The target was the bacterial XisI protein.

Target sequence: MDTLDGYRQVIRAVLNPYTQLAYANVDVRNLAAFDADTDQYVILSEGWNGQRHHHGCLIHIEIRNGKVWIQRDGTEDGIATELVAAGISETDIVLGFQEPSVRPHTGFAVA

Starting nanobody, numbered sequentially rather than by an antibody scheme: QLQLVESGGGLVQAGGSLRLSCTASGFSILMGWFRQGPGKEREFVASIIVVTGKTYYADSVKGRFTISRDNAKNTLYLQMNSLKSEDTAVYYCAAGDTVLVRLLRRLSLYEYWGKGTRVTVSS

Co-folded model of the target and the binder:
């Protein structure tokens, strides 16, 4: 198994628990949309908080140029921490949601 | 259903070594060892993220025990060195399909369990 195939499996294992998340007092669910052909890994949040429709991307990860790009991270504790703890190298993670000028200061890859 | 079968338990003198094995019937991204001593709750020993090789250990075994995996044989190992009487327990192989760092030491993260293998450390 090459490194990127291992990373794909880690990404799925780290993201899948979010589809099991139960929200108290609201009718909201999280849905996984994972496509290994394009290396797009998305958790969508959809539902209703009373009369207000809730719809958005909670997490968006993609593999691009051999690195794991975090394009959206709506989690409280940061998804990058979970990826590192599962053994993805910090030098293989890009915080894509950060402006490029900030990335050299994060401890992750710049690109 | 993932099936886990432990082996390698037995009687060993304090200060000695023992190697436990766990053969899995299929793939799981998270594997680990737990143990239950006499009159105690089942407790975390060690875990490994199979595809990256990242490992975690309970403080009580760190430096003495080594978790490893043979990917070709789909077999998890626990090398136990410098054994103490406190290490006497039934050792359980466990596996899970999710990775949550804050829960790696928790029984609830592990979906599949073996029947256990007994280790007795004599003084």
């Amino acid at each position: 198994m090459d490194t990127l195939d291992g990373y794909r499996q880690v990404i799925r294992a780290v993201l899948n628990p979010y589809t099991q998340l139960a929200y108290a007092n609201v009718d909201v669910r999280n849905l996984a949309a994972f496509d290994a052909d394009t290396d797009q890994y998305v958790i969508l949040s959809e539902g209703w908080n009373g009369q207000r429709h809730h719809h958005g991307c909670l997490i968006h990860i993609e593999i691009r140029n051999g690195k794991v790009w975090i394009q959206r991270d709506g989690t409280e504790d940061g998804i990058a921490t979970e990826l590192v703890a599962a053994g993805i190298s910090e030098t293989d993670i890009v915080l894509g949601f950060q402006e490029p000028s900030v990335r050299p200061h994060t401890g992750f890859a710049v690109a | 259903q993932l099936q886990l079968v432990e082996s390698g338990g037995g009687l060993v003198q304090a200060g000695g070594s023992l190697r436990l094995s766990c053969t899995a019937s299929g793939f799981s991204i998270l594997m680990g060892w737990f143990r239950q001593g006499p009159g105690k709750e089942r407790e975390f020993v060690a875990s490994i993220i199979v595809v990256t090789g990242k490992t975690y250990y309970a403080d009580s075994v760190k430096g003495r025990f080594t978790i490893s995996r043979d990917n070709a044989k789909n077999t998890l190992y626990l090398q136990m060195n410098s054994l103490k009487s406190e290490d006497t327990a039934v050792y359980y192989c466990a596996a899970g399909d999710t990775v949550l760092v804050r829960l790696l030491r928790r029984l609830s993260l592990y979906e599949y369990w073996g029947k256990g293998t007994r280790v007795t450390v004599s003084s």

All structures were computed models of binder and target together, and all binding outcomes were predicted from them rather than measured.

## Round 1: I29M

The binder's I29, which rested against Q9, V10 and A13 on a target helix, was changed to methionine. I29M was predicted to disfavor complex formation strongly, and the starting design was retained. The variant could not be placed reliably on the target, so there were no new contacts to examine. A long, flexible side chain may have fitted this helical surface less well than a compact, branched one.

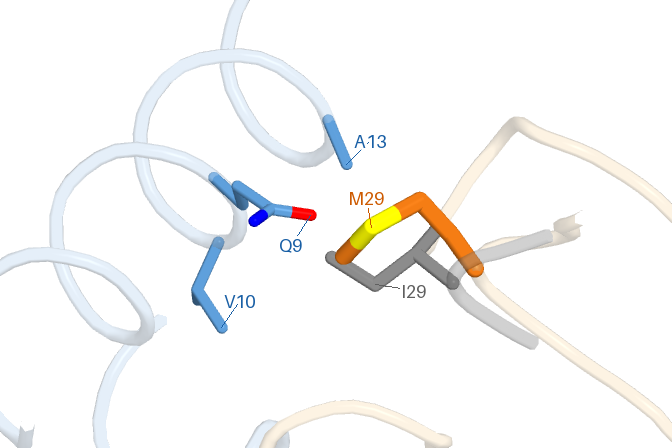
I29M near target Q9, V10 and A13, with the old side chain in gray, the new one in orange and the target's residues in blue. Here and below, any dashes link polar atoms that lie close in one sampled model; some don't hold up in repeat predictions, and the text doesn't count them.

## Round 2: T52Y

T52Y replaced a binder threonine that hydrogen-bonded to the backbone of target A86 and lay against A86 and G87. Carrying T52Y, the binder was expected to attach far less firmly, so threonine stayed. No dependable arrangement of the complex emerged. Tyrosine holds its hydroxyl much farther from the main chain, and it probably could neither reproduce the hydrogen bond nor fit its ring into the same space.

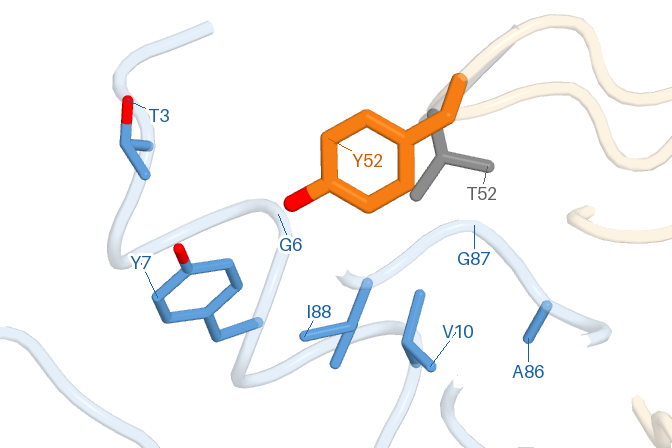
T52Y among target residues including Y7, V10, A86 and G87.

## Round 3: K54H

The binder's K54, also in contact with target A86 and G87, became histidine. The substitution sharply weakened predicted affinity and was discarded. The model gave no trustworthy placement for this variant. Lysine's flexible methylene chain may have lain across these small residues in a way that a shorter, rigid imidazole could not.

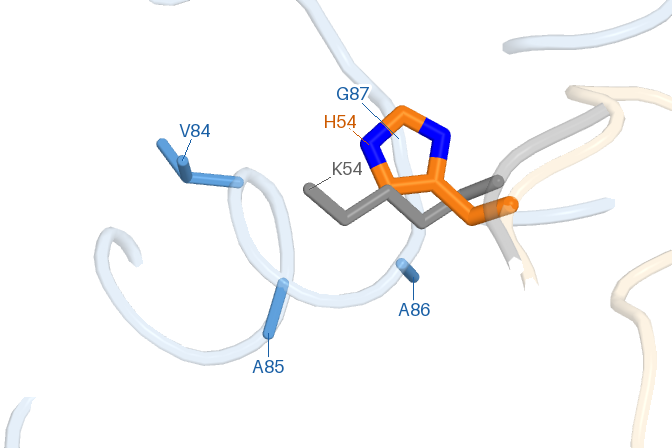
K54H beside target V84, A85, A86 and G87.

## Round 4: V99I

V99I enlarged a binder residue that touched target A13, V14 and A86 and shared a backbone-to-backbone hydrogen bond with A13. This variant outperformed the starting design in predicted binding and became the best design so far. Isoleucine kept the hydrogen bond and the same neighbors. Its extra carbon probably filled the nonpolar space between these helical residues more completely, while preserving valine's branching at the beta carbon.

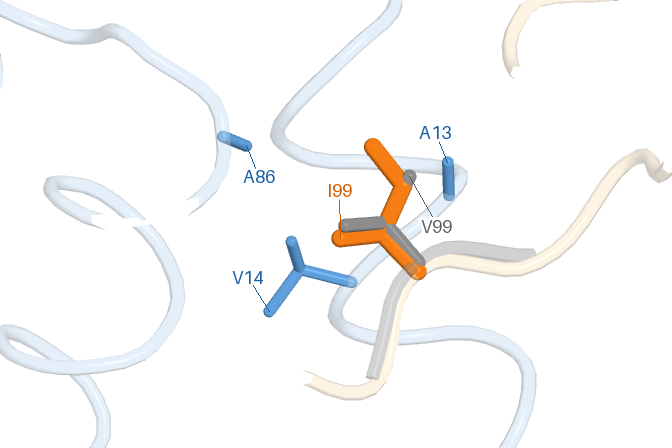
V99I with target A13, V14 and A86.

## Round 5: L100Y

The binder's L100, which leaned on target P17, was changed to tyrosine. According to the model, L100Y likely had little effect on binding, and leucine was kept. The tyrosine lay against target E82 instead of P17, suggesting that one contact had been exchanged for another of similar worth.

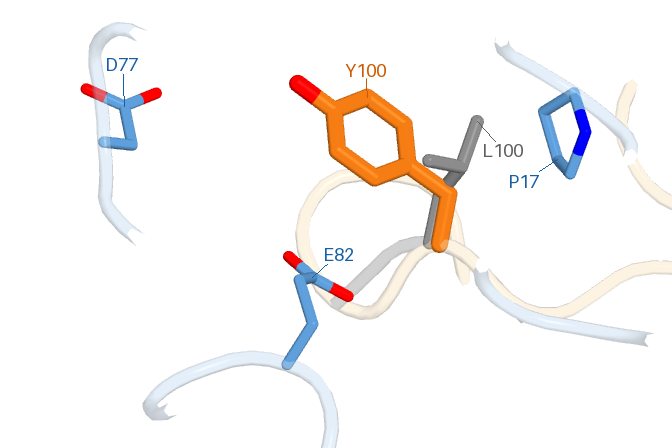
L100Y with target P17, D77 and E82.

## Round 6: T98N

T98N placed asparagine at another binder position adjoining target P17. Predicted affinity improved, and the substitution was carried forward with V99I. N98 still touched P17 and showed no new hydrogen bond to the target, so the contacts did not explain the gain. Asparagine readily adopts backbone angles that are difficult for threonine, which may have suited the binder's loop.

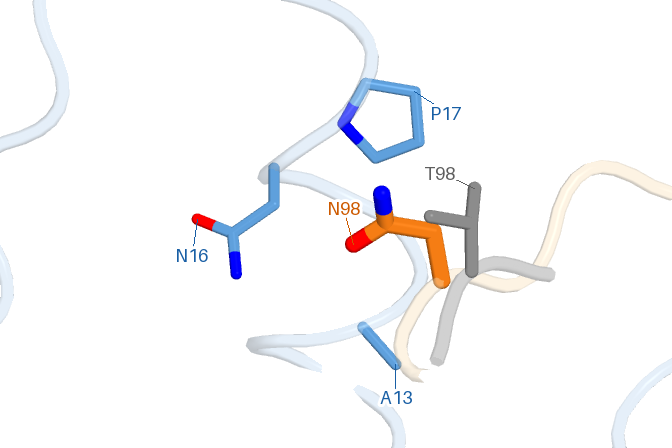
T98N near target A13, N16 and P17.

## Round 7: V51P

In the best design so far, V51 touched target M1 and G6, and it was now replaced by proline. The prediction was that V51P favored complex formation, and it was adopted. P51 kept the contact with G6, gave up M1 and met Q9 and V10. Its compact ring plausibly nestled against the helix where glycine, lacking a side chain, left room. Proline may also have stiffened the binder's backbone in a useful shape.

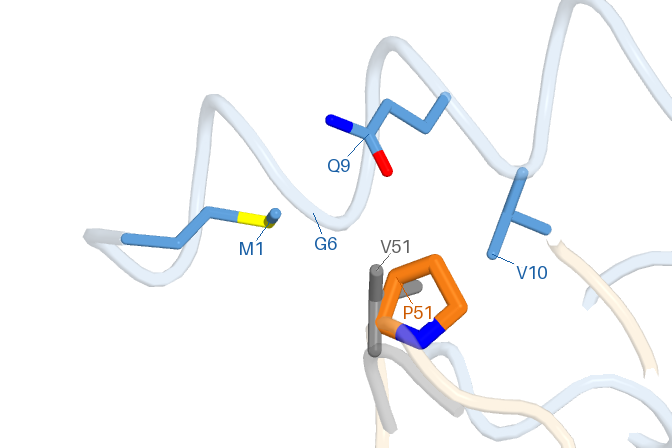
V51P facing target M1, G6, Q9 and V10.

## Round 8: P51Y

P51Y exchanged that proline, seated against target G6, Q9 and V10, for a large aromatic residue. With tyrosine there, the binder was predicted to hold the target much less firmly, so proline remained.

Y51 touched M1, G6 and Q9 but not V10. Elsewhere, binder I29 gained contact with target V10 and binder T52 with target A86, while binder F27 lost target Q9. The bulky ring probably shifted the way the binder sat, showing that added contacts need not mean a better fit.

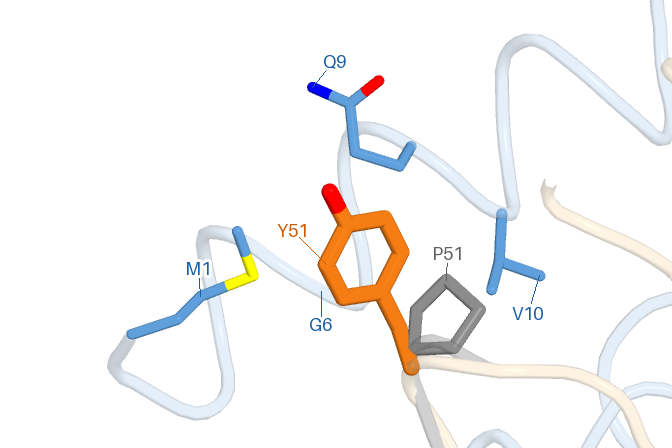
P51Y with target M1, G6, Q9 and V10.

## Round 9: V101I

The binder's V101, which touched target A85 and hydrogen-bonded through its backbone to target E82, became isoleucine. This left predicted affinity about as it was, and the substitution was not kept. I101 preserved the hydrogen bond and added packing against E82, but the salt bridge between binder R102 and target D77 disappeared. The changes may have offset each other, or both may have mattered little.

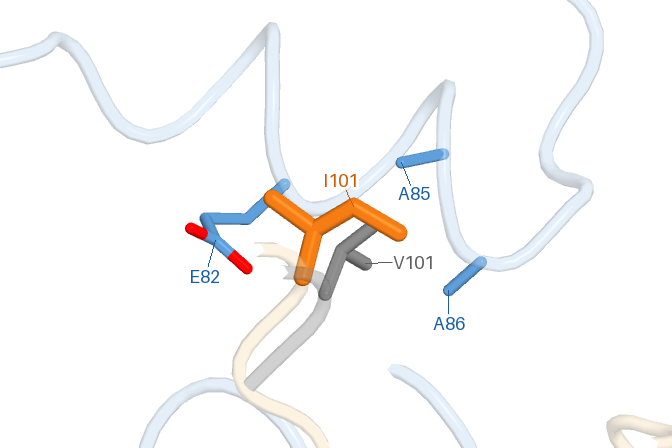
V101I beside target E82, A85 and A86.

## Round 10: V101P

V101P replaced the same valine, with its A85 contact and backbone bond to E82, by proline. The variant roughly matched the best design so far in modeled binding, and valine stayed. Proline has no backbone NH to donate, and the hydrogen bond was lost, although the ring lay against both E82 and A85. Either the bond contributed little, or packing and rigidity made up for it.

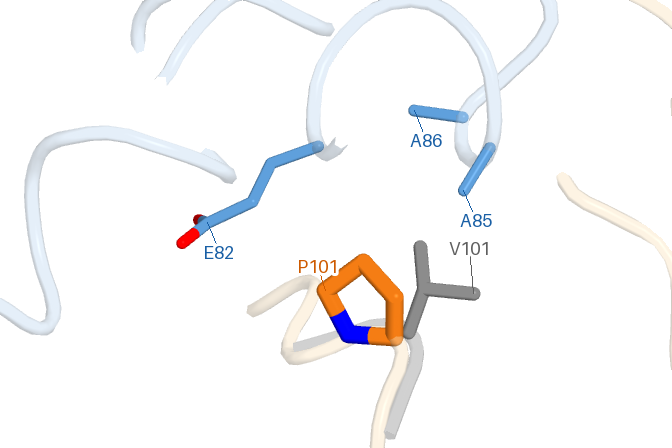
V101P beside target E82, A85 and A86.

## Round 11: Y56L

The binder's Y56, hydrogen-bonded to the backbone of target A85, was changed to leucine. The model indicated that Y56L likely made little difference to binding, so tyrosine was retained. L56 made no lasting contact with the target. The original bond was apparently dispensable, perhaps because water could satisfy the same backbone group.

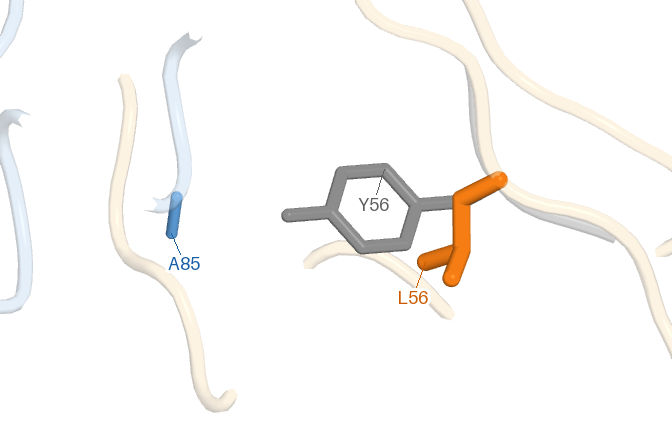
Y56L near target A85.

## Round 12: I29R

I29R introduced a positive charge at a binder position that by now touched target Q9 and A13. Predicted affinity was severely compromised, and the substitution was rejected. As with methionine, the model found no convincing bound arrangement. Together the two results suggested that long side chains fitted poorly here, and arginine may have added the cost of removing water from a charge beside nonpolar A13.

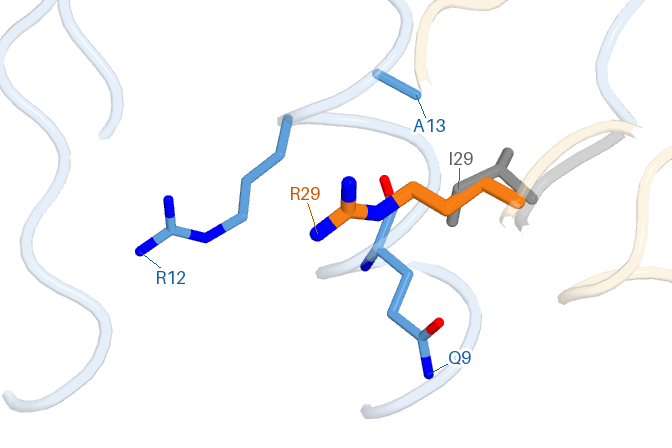
I29R with target Q9, R12 and A13.

## Round 13: D97M

The binder's D97, which only grazed target A13, became methionine. D97M was predicted to leave complex formation essentially unaffected and was not carried forward. Methionine made equally slight contact with A13. The position probably lay too far toward the margin of the interface for its charge to matter much.

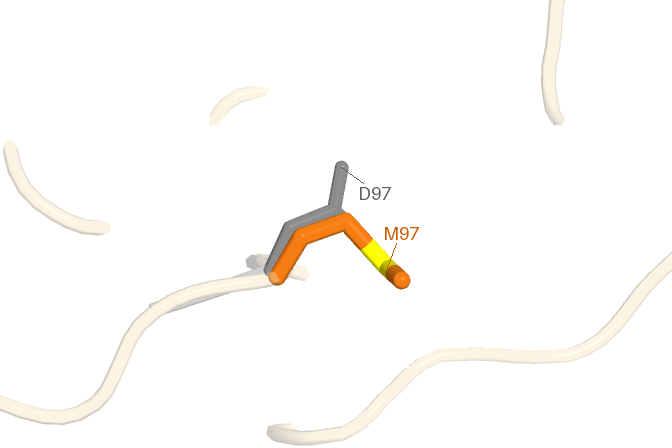
D97M on the binder, with no target residue near enough to be drawn.

## Round 14: I29V

I29V removed one carbon from the binder isoleucine lying against target Q9 and A13. Carrying I29V, the binder was expected to attach more firmly, and the substitution joined V99I, T98N and V51P. V29 touched only A13, while binder F27 gained a contact with target M1. The shorter branched side chain may have let this part of the binder settle closer, consistent with the poor results for methionine and arginine.

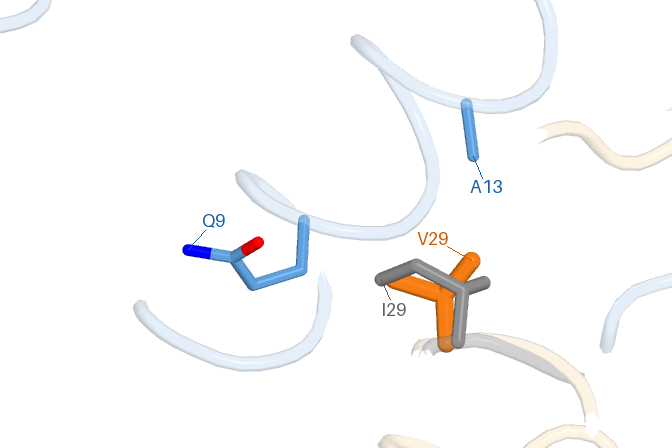
I29V with target Q9 and A13.

## Round 15: I49D

The binder's I49, which rested on target A86, was replaced by aspartate. I49D greatly weakened computed affinity, so isoleucine was kept. The variant's position on the target was too uncertain for contacts to be assigned. Alanine's methyl group offers a carboxylate no partner, and the substitution probably traded a hydrophobic contact for an unsatisfied charge.

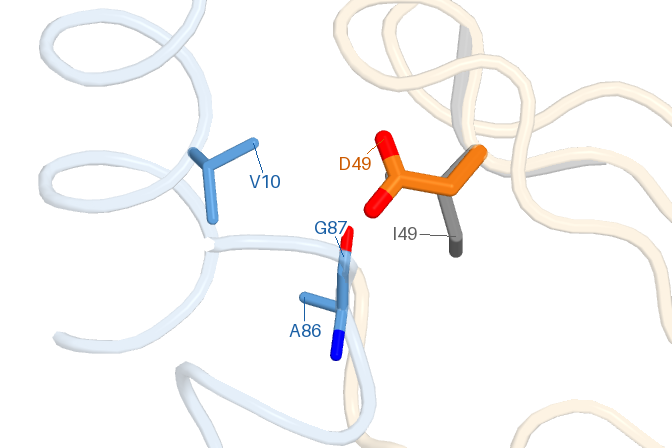
I49D superimposed on the earlier design's pose, with target V10, A86 and G87.

## Round 16: L100I

L100I exchanged the binder leucine touching target P17 for its beta-branched isomer. This variant surpassed the best design so far in predicted binding and was adopted. I100 stayed against P17, and neighboring binder V101 gained packing against target E82. Since size and hydrophobicity hardly changed, and the larger tyrosine had brought no benefit, the gain probably came from side-chain shape and its influence on the loop.

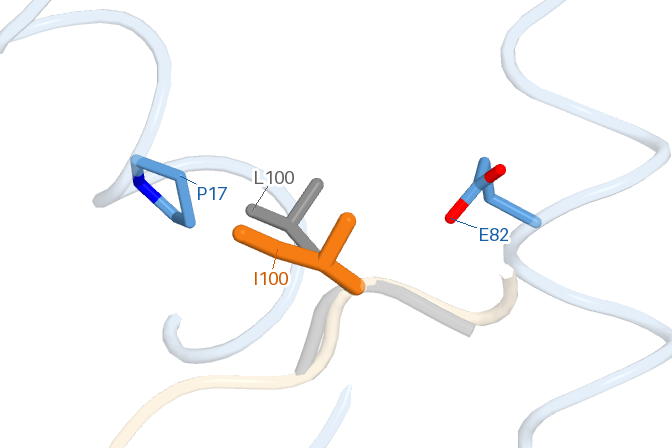
L100I with target P17 and E82.

## The resulting design

The best design overall carried I29V+V51P+T98N+V99I+L100I. It was predicted to bind far better than the starting nanobody, and its interface was modeled with confidence.

Final sequence: QLQLVESGGGLVQAGGSLRLSCTASGFSVLMGWFRQGPGKEREFVASIIVPTGKTYYADSVKGRFTISRDNAKNTLYLQMNSLKSEDTAVYYCAAGDNIIVRLLRRLSLYEYWGKGTRVTVSS

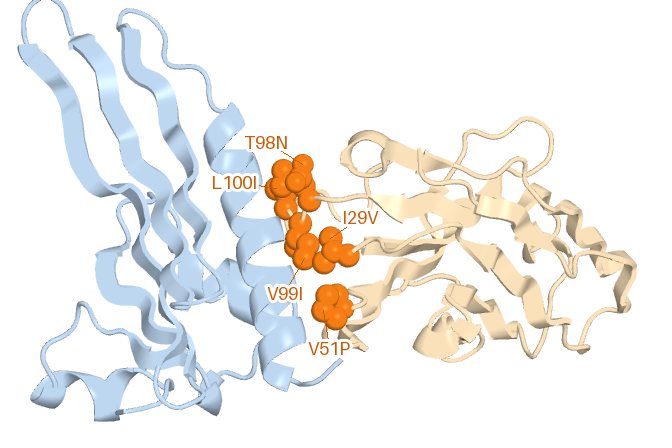
The whole final complex, with the target in pale blue, the binder in pale orange and the side chains that differ from the start as orange spheres.

The predictions favored compact, largely nonpolar side chains against the target's helical surface from G6 to P17 and its patch from E82 to G87. Binder position 99 spanned these regions, with isoleucine touching target V10, A13, V14 and A86 and bonding through its backbone to A13. Around it, the preferred binder residues were valine at 29 against A13, proline at 51 against G6, Q9 and V10, and asparagine at 98 and isoleucine at 100 against P17.

Near target A86 and G87, the predictions supported keeping the binder's hydrophobic I49, small hydrogen-bonding T52 and flexible K54, although each was tested against only one alternative. Binder positions 56, 97 and 101 tolerated the substitutions tried without benefiting from them. The choices to avoid in the binder, as modeled, were long side chains at 29, bulky aromatic rings at 51 or 52, histidine at 54 and a negative charge at 49.